Scientist: A tyrosine stands out at this site, in a helix between a lysine and an arginine. The target is a DUF3291 domain-containing protein from Acidobacteriota, and the binder is an antibody Fv, numbered sequentially along each chain.

The target sequence is: MDTPWIKFATPDTNREYFALLSFLPLKKYRAIPAFLKFSFQIQKQLGATPGIIGYSLRAKILSRNFWTLSAWTDEKQLMDFVARIPHGQAMKAMMPHMGQTKFTKWNVLGSNLPLRWDETMERSKKGEPS

The starting design is: VH: QVQLQESGPGLVKPSETLSLTCTVSGGSISGILIFWTWIRQSPGKGLEWIGHIVYTGETAYNPSLKSRLTISIDTSKTQFSLKLSSVTAADTAIYYCVRLDSDIDDQIWGQGTMVTVSS VL: DIQMTQSPSSLSASVGDRVTITCQASQDIDDDLNWYQQKPGKAPKLLIYDATNLQTGVPSRFSGSGSGTDFTFTISSLQPEDIATYFCQHNDGITSAFGGGTKVEIK

A model of the two together, with the target as the first chain:
């Protein structure tokens, strides 16, 4: 189940942006309600977050696998967001309940936004460095 | 209290389709962590997980049965169902429907229904 | 496919005896293992989930241990009402497999 692309800014077609794909597996089904609660809080945080261009979320409940897909003006803005409350608190609370996470990062031209799930998943399979 | 009741023919001819319905009463069929499950039990194979469906329609199937198997859910009737095509004597078993609540690790089992595959 | 090898297939013990049943998974399943009790003519009843957690209402004489591939189910002091067949099950929500069962009888 994929959300639509949630847009916060219109990208310049000739500018490079910073893309992130996060893979977030959970060990147990009973961790899902807390994970979803934190996800909702983090989505609210994004509404006031400098540098966010847009995002989409993917959830596969049966396999307990979750993904985030986001585009940023630059990596610094992403890293500042990751460190802020509530995101920092959510990471700390959820890390014991997670399986092997994977983070894939790359630069993307504004003309290639919004990011697409099929293309992004192909990039992740190639094992791009994160 | 949630209760589950299996229904369907007790006798099915070889090569035909086995079709069972589980009727859910005394509670909602909604819940993202509720796995609506089919399990069977036979003298030859013991307990065998068949598969499950969640409220959104997502399914997981036993690989050995997957090519012949369909599980579906009807939220308006509070029912979920099993169809197993091209049956043989190996499909003779007691069939259980089961509500697995993965949030609180609770299980509710139906009484089971015997299905015999015979000419 | 994950296979569960359960042993013994049957056992006889006296009231008050310690009873031990084992299951071995064909690959690492972490703690995604359940234990069930089944009495004749009845559906299986969940006793233990995630290898070690006792289900609500289950007597404390029942316990489970293990992780990875090797799992043990124990009845610390066998009671007459514990005559049943016991099963292990791997279940990770994606696939599932049961052990062959252990029939427990009183001498």
């Amino acid at each position: 189940m994929d959300t639509p692309w949630i847009k916060f800014a219109t990208p310049d077609t000739n500018r490079e942006y910073f893309a992130l794909l996060s893979f977030l597996p959970l060990k147990k089904y009973r961790a899902i309600p807390a994970f979803l609660k934190f996800s909702f809080q983090i989505q609210k945080q994004l509404g006031a977050t400098p540098g966010i261009i847009g995002y989409s979320l993917r959830a596969k409940i049966l396999s307990r696998n979750f993904w985030t897909l986001s585009a940023w003006t630059d990596e610094k803005q992403l890293m500042d967001f990751v460190a802020r409350i509530p995101h920092g608190q959510a990471m700390k609370a959820m890390m014991p309940h997670m399986g092997q996470t994977k983070f894939t990062k790359w630069n993307v031209l504004g003309s290639n936004l919004p990011l697409r799930w099929d293309e992004t998943m192909e990039r992740s399979k190639k094992g791009e460095p994160s | 209290q949630v209760q589950l009741q299996e229904s369907g023919p007790g006798l099915v001819k070889p090569s035909e389709t086995l079709s069972l319905t589980c009727t859910v009463s005394g509670g909602s069929i909604s819940g993202i962590l509720i796995f609506w499950t089919w399990i069977r039990q036979s003298p030859g194979k013991g307990l065998e997980w068949i598969g499950h469906i969640v409220y959104t329609g997502e399914t997981a199937y036993n690989p050995s049965l997957k090519s012949r198997l369909t599980i579906s859910i009807d939220t308006s009737k509070t029912q979920f169902s099993l169809k197993l095509s091209s049956v043989t004597a190996a499909d003779t078993a007691i069939y259980y429907c089961v509500r697995l609540d993965s949030d609180i690790d609770d299980q509710i089992w139906g009484q089971g229904t015997m299905v015999t595959v015979s000419s | 496919d994950i296979q569960m090898t359960q042993s013994p297939s049957s056992l006889s013990a006296s009231v008050g005896d310690r009873v031990t049943i084992t299951c071995q998974a064909s690959q690492d399943i972490d703690d995604d293992l359940n234990w069930y009790q089944q009495k004749p003519g009845k559906a299986p009843k969940l006793l233990i989930y995630d290898a070690t957690n006792l289900q609500t209402g289950v007597p404390s004489r029942f316990s489970g241990s293990g992780s990875g591939t090797d799992f043990t189910f124990t009845i610390s002091s066998l009671q007459p009402e514990d005559i049943a067949t016991y099963f292990c099950q791997h279940n990770d929500g994606i696939t599932s497999a049961f052990g062959g069962g252990t029939k427990v009888e009183i001498k």

Colleague: Every structure and every effect on binding here is computed from models of the complex, not measured.

Scientist: What does light-chain D32Q, in CDR-L1, do?

Colleague: The start has no reliable pose, so the aspartate's contacts are unknown. This mutant ranks better and becomes the current lead. The glutamine finds no consistent partner on the target, so contacts don't explain the gain.

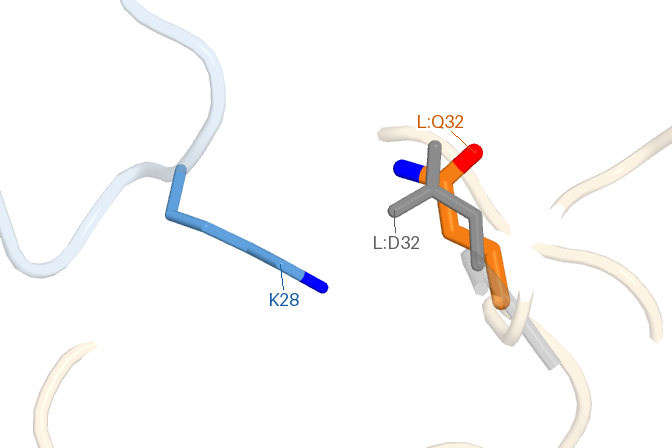
Light-chain D32Q with target K28, showing the old side chain in gray, the new one in orange and the target in blue. The close-ups each come from a single predicted structure, whose polar contacts are dashed; the description keeps to bonds found in a majority of the models.

Scientist: And heavy-chain D103V, in CDR-H3?

Colleague: The aspartate makes a backbone hydrogen bond with target R30. The substitution is predicted to strengthen binding and is kept. Valine retains that bond and rests against target R30 and P33, although heavy-chain I32 and L33 lose contact with target I61 and Y29, respectively. A small hydrophobic group probably suits the proline ring and the arginine's carbon stem.

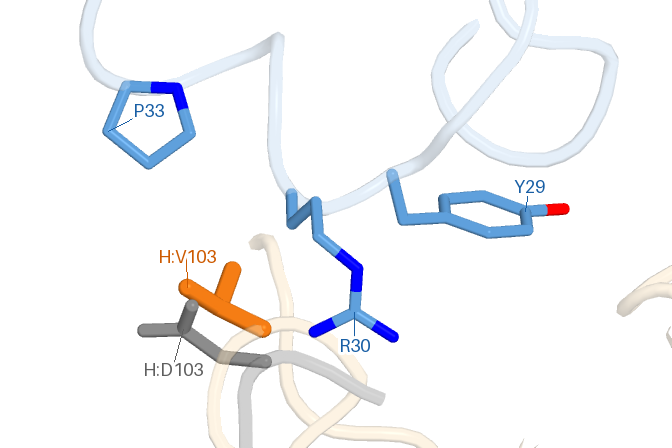
Heavy-chain D103V with target Y29, R30 and P33.

Scientist: What about heavy-chain F35I with T56S?

Colleague: In CDR-H1, F35 lies against target Y29 and L62, while T56 in CDR-H2 grazes target I61. Predicted binding is greatly improved, making this the current lead. Isoleucine keeps both of phenylalanine's partners, serine brushes target M1, and heavy-chain L33 now meets target I61. The smaller residue at 35 may let the loop settle closer, but neither substitution can be credited alone.

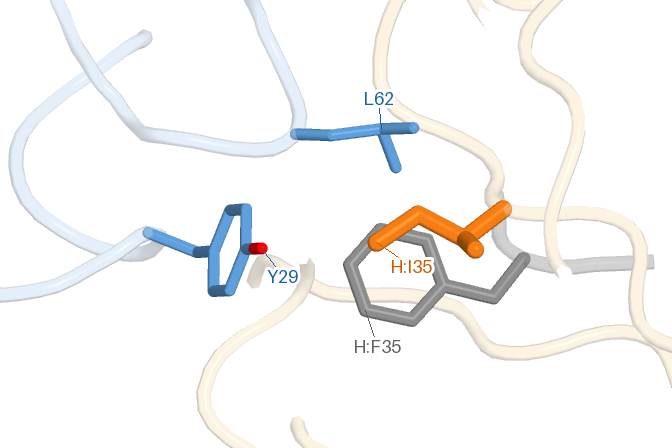
Heavy-chain F35I with target Y29 and L62.

Scientist: How does heavy-chain D105N fare?

Colleague: This CDR-H3 aspartate forms a salt bridge with target R30. Predicted binding is essentially unchanged, and the current lead stays. Asparagine holds no lasting contact, so the bridge seems dispensable, perhaps because an exposed ion pair gains little over contact with water.

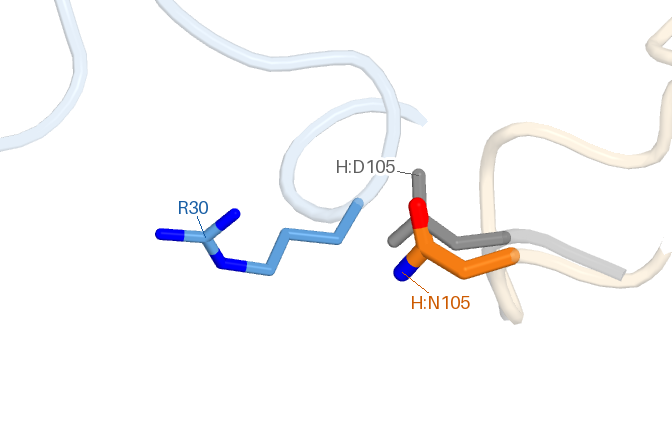
Heavy-chain D105N with target R30.

Scientist: Suppose CDR-H1 takes heavy-chain L33F and I35F.

Colleague: L33 sits against target I32, P33 and I61, and I35 against target Y29 and L62. The mutant ranks far worse and is dropped. Both rings keep those partners, but heavy-chain E58 loses its contact with target K60 and its hydrogen bonds to the backbone of target I61 and L62. The added bulk may push the neighboring CDR-H2 out of position.

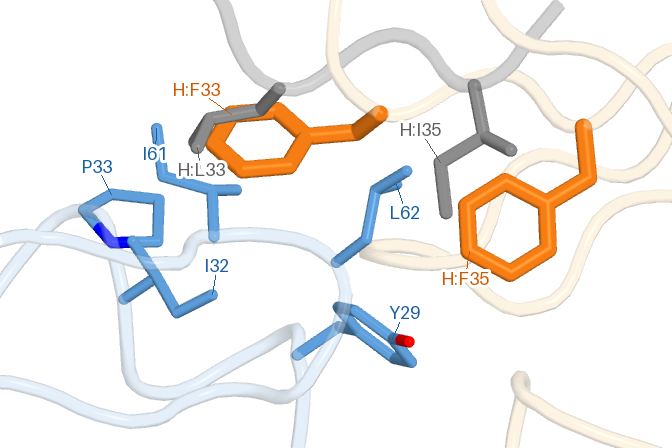
Heavy-chain L33F and I35F with target Y29, I32, P33, I61 and L62.

Scientist: What happens with heavy-chain S102W and light-chain D92Q?

Colleague: S102 in CDR-H3 touches target Y29, and D92 in CDR-L3 has a backbone hydrogen bond with target R64. The pair is predicted to weaken binding sharply, so neither is kept. Tryptophan still meets Y29, but glutamine loses the bond, and light-chain D50 loses its salt bridge to target K28. New contacts, from heavy-chain L33 to target L36 and light-chain Y49 to target R30, suggest a shifted fit that either substitution could cause.

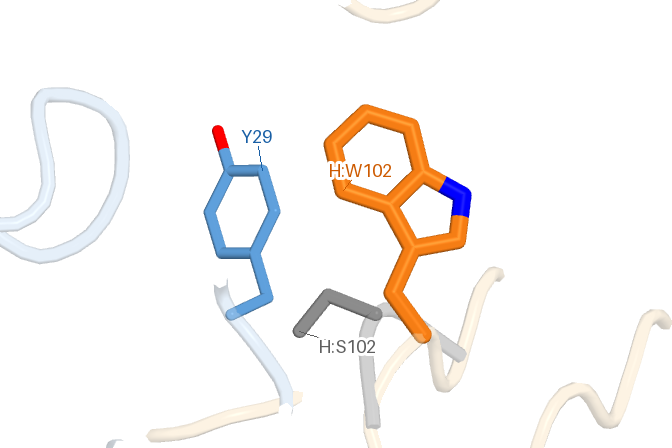
Heavy-chain S102W with target Y29.

Scientist: And heavy-chain L33F paired with I35V?

Colleague: Again, L33 contacts target I32, P33 and I61, and I35 contacts target Y29 and L62. This is predicted to destabilize the complex severely and is discarded. No dependable pose remains to inspect. Shrinking residue 35 fails to rescue the design, which casts suspicion on the ring at 33, though L33F never appears alone.

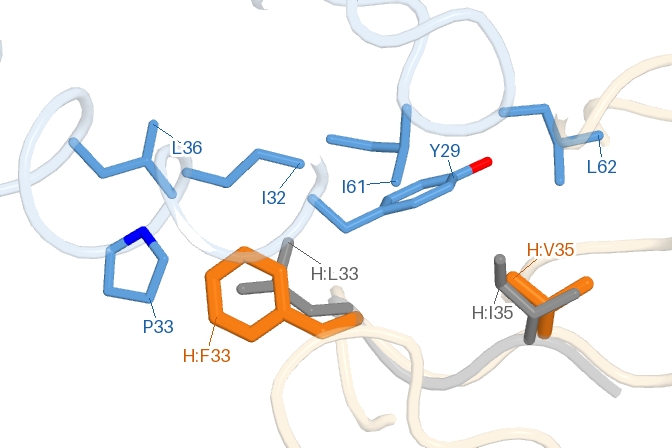
Heavy-chain L33F and I35V with target Y29, I32, P33, L36, I61 and L62.

Scientist: What of heavy-chain I32L, Y55I and D105N, with light-chain N91D?

Colleague: Heavy-chain I32 skims target L36 and I61, and D105 has its bridge to target R30. Heavy-chain Y55 and light-chain N91 have no regular target partner. The combination ranks better, and all four substitutions enter the current lead. Leucine adds a faint touch on target M1, while the other three make no stable contact. D105N was neutral alone, so the benefit probably lies among the rest, but the contacts don't show where.

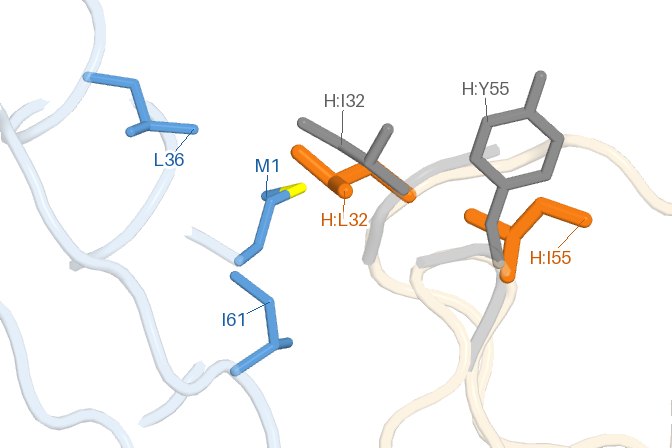
Heavy-chain I32L and Y55I with target M1, L36 and I61.

Scientist: How about heavy-chain L33V and A60V, with light-chain Q32V and I94H?

Colleague: Heavy-chain L33 covers target I32, P33 and I61, and A60 just reaches target L62. Light-chain Q32 grazes target R64, while I94 leans on target L62 and S63. Predicted binding is much reduced, and the current lead stands. Heavy-chain V33 keeps only target I32, light-chain H94 keeps only target S63, and light-chain V32 brushes target K28. Heavy-chain V60 and V54 gain contact with target L62 and I61, respectively, while heavy-chain E58 slips off I61. Thinner hydrophobic coverage from residues 33 and 94 is a plausible cause.

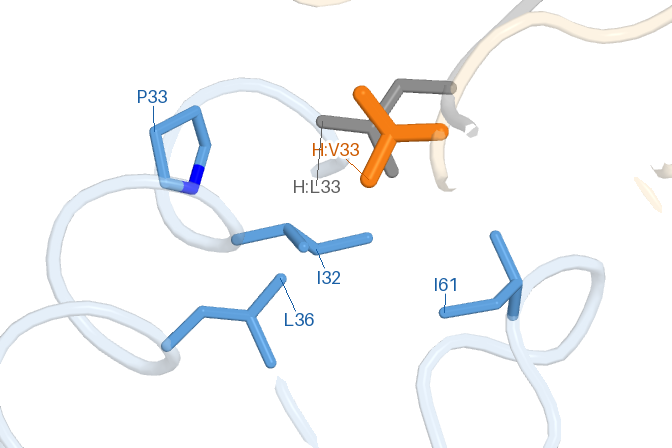
Heavy-chain L33V with target I32, P33, L36 and I61.

Scientist: What do light-chain D92E and G93V do to CDR-L3?

Colleague: D92 has the backbone hydrogen bond with target R64, and G93 lightly touches target Y29 and L62. Together they rank far worse and are set aside. Valine presses on both of glycine's neighbors, and light-chain Y49 meets target R30, but glutamate loses the bond despite keeping the charge. The loop may depend on aspartate's short reach, glycine's flexibility, or both.

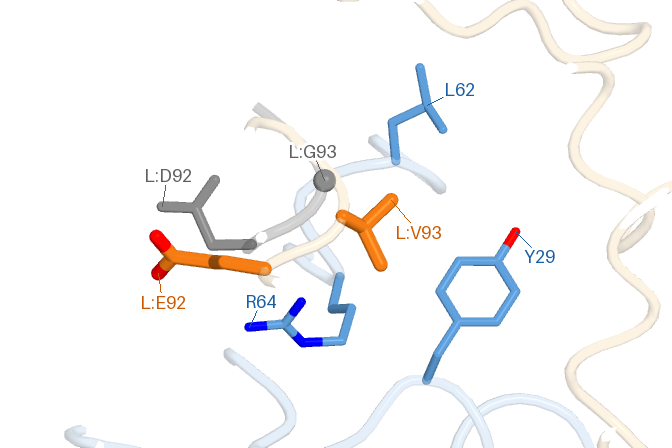
Light-chain G93V and D92E with target Y29, L62 and R64.

Scientist: And heavy-chain S56A by itself?

Colleague: In the current lead, this serine rests on target M1. The mutant ranks about the same and isn't adopted. Alanine touches M1 more lightly, and light-chain D50 gains side-by-side contact with target K28. The serine hydroxyl apparently contributes little.

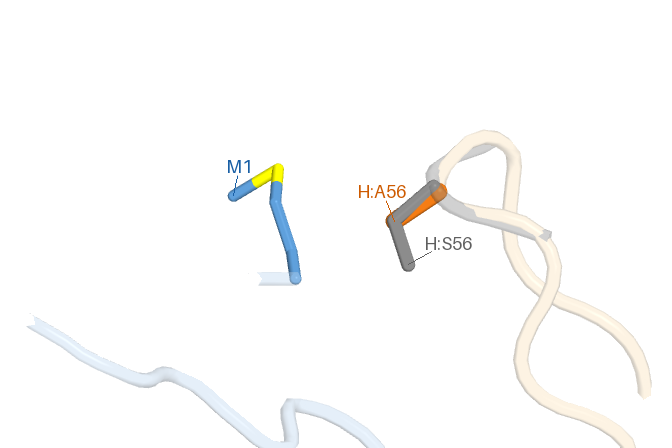
Heavy-chain S56A with target M1.

Scientist: What comes of heavy-chain L32I and T59E, with light-chain D31E and G93A?

Colleague: Heavy-chain L32 skims target M1, L36 and I61, and T59 skims target L62. Light-chain D31 forms a salt bridge with target K28, and G93 grazes target Y29 and L62. The set is predicted to weaken binding greatly and is rejected. Heavy-chain I32 no longer reaches M1, E59 still skims L62, light-chain E31 keeps the bridge, and A93 presses on Y29. Light-chain D30 replaces D50 in bridging to K28. Heavy-chain L33 gains a backbone hydrogen bond with Y29, but heavy-chain H52 leaves L62. A side chain at light-chain 93 may disturb the fit, as with valine, though neither case isolates it.

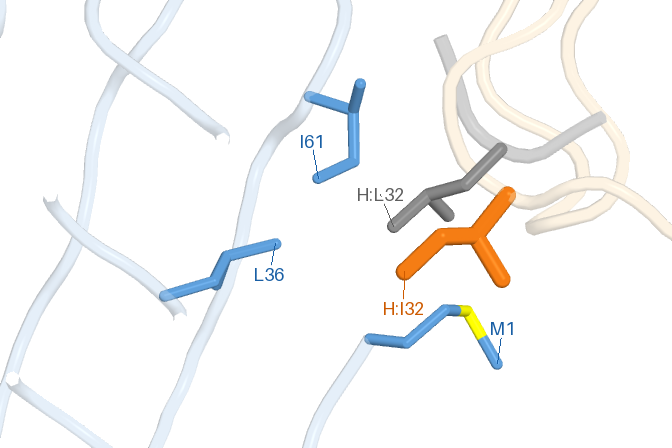
Heavy-chain L32I with target M1, L36 and I61.

Scientist: What about heavy-chain S56N, S102G and V103G, with light-chain I94Q?

Colleague: Heavy-chain S56 contacts target M1, S102 target Y29, and V103 target R30 and P33. Light-chain I94 contacts target L62 and S63. Predicted binding is reduced, so the current lead holds. Asparagine only grazes target I61, the glycines make glancing contact around Y29 and R30, and glutamine keeps S63 but not L62. Light-chain D50 moves against target K28, which probably cannot offset the lost nonpolar contact.

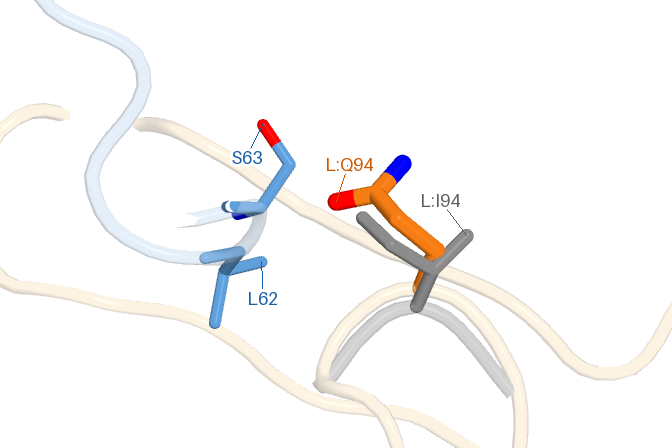
Light-chain I94Q with target L62 and S63.

Scientist: And heavy-chain L32G, L33G, E58D and S102F?

Colleague: L32 brushes target M1, L36 and I61, L33 covers target I32, P33 and I61, and S102 touches target Y29. E58 lies along target K60, I61 and L62, hydrogen bonding to the backbone of the latter two. This mutant ranks far worse and is not kept. It has no trustworthy pose, so any reason is a guess: glycines strip away hydrophobic surface, aspartate may fall short of the backbone, and phenylalanine may crowd Y29.

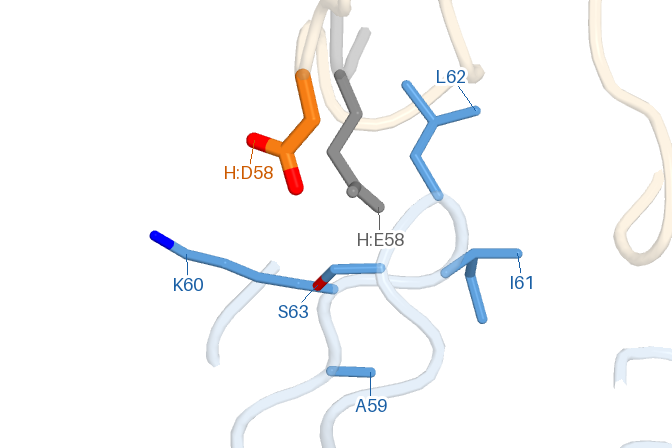
Heavy-chain E58D with target A59, K60, I61, L62 and S63.

Scientist: Which design is best overall?

Colleague: The one carrying heavy-chain I32L, F35I, Y55I, T56S, D103V and D105N, with light-chain D32Q and N91D. It ranks far better than the start, and its predicted interface is confident.

Its sequence is: VH: QVQLQESGPGLVKPSETLSLTCTVSGGSISGLLIIWTWIRQSPGKGLEWIGHIVISGETAYNPSLKSRLTISIDTSKTQFSLKLSSVTAADTAIYYCVRLDSVINDQIWGQGTMVTVSS VL: DIQMTQSPSSLSASVGDRVTITCQASQDIDDQLNWYQQKPGKAPKLLIYDATNLQTGVPSRFSGSGSGTDFTFTISSLQPEDIATYFCQHDDGITSAFGGGTKVEIK

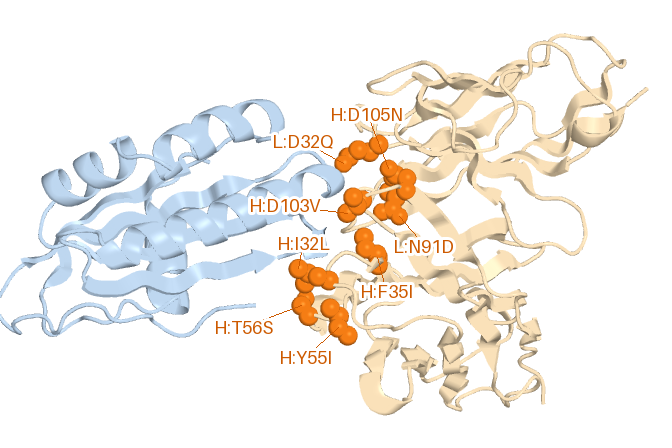
The whole final complex, with the target in pale blue, the binder in pale orange and side chains that differ from the start as orange spheres.

Scientist: So what does this target want from a binder?

Colleague: The predictions favor moderately sized aliphatic side chains over the patch formed by target Y29, I32, P33, I61 and L62. That means leucine at heavy-chain 33, isoleucine at heavy-chain 35 and light-chain 94, and valine at heavy-chain 103, with heavy-chain H52 and V54 also covering L62 and a small serine at heavy-chain 102 beside Y29.

Around that patch, they favor heavy-chain E58 reaching the backbone of target I61 and L62, light-chain D31 and D50 pairing with target K28, D50 also pairing with target R30, and light-chain D92 bonding to target R64. Heavy-chain 56 accepts serine or alanine, and heavy-chain 105 needs no charge.

The warnings come from combined substitutions, so they are less certain. The predictions disfavor aromatic rings at heavy-chain 33, 35 and 102, shrinking heavy-chain 33 or 103, polar residues at light-chain 94, and replacing light-chain D92 or G93.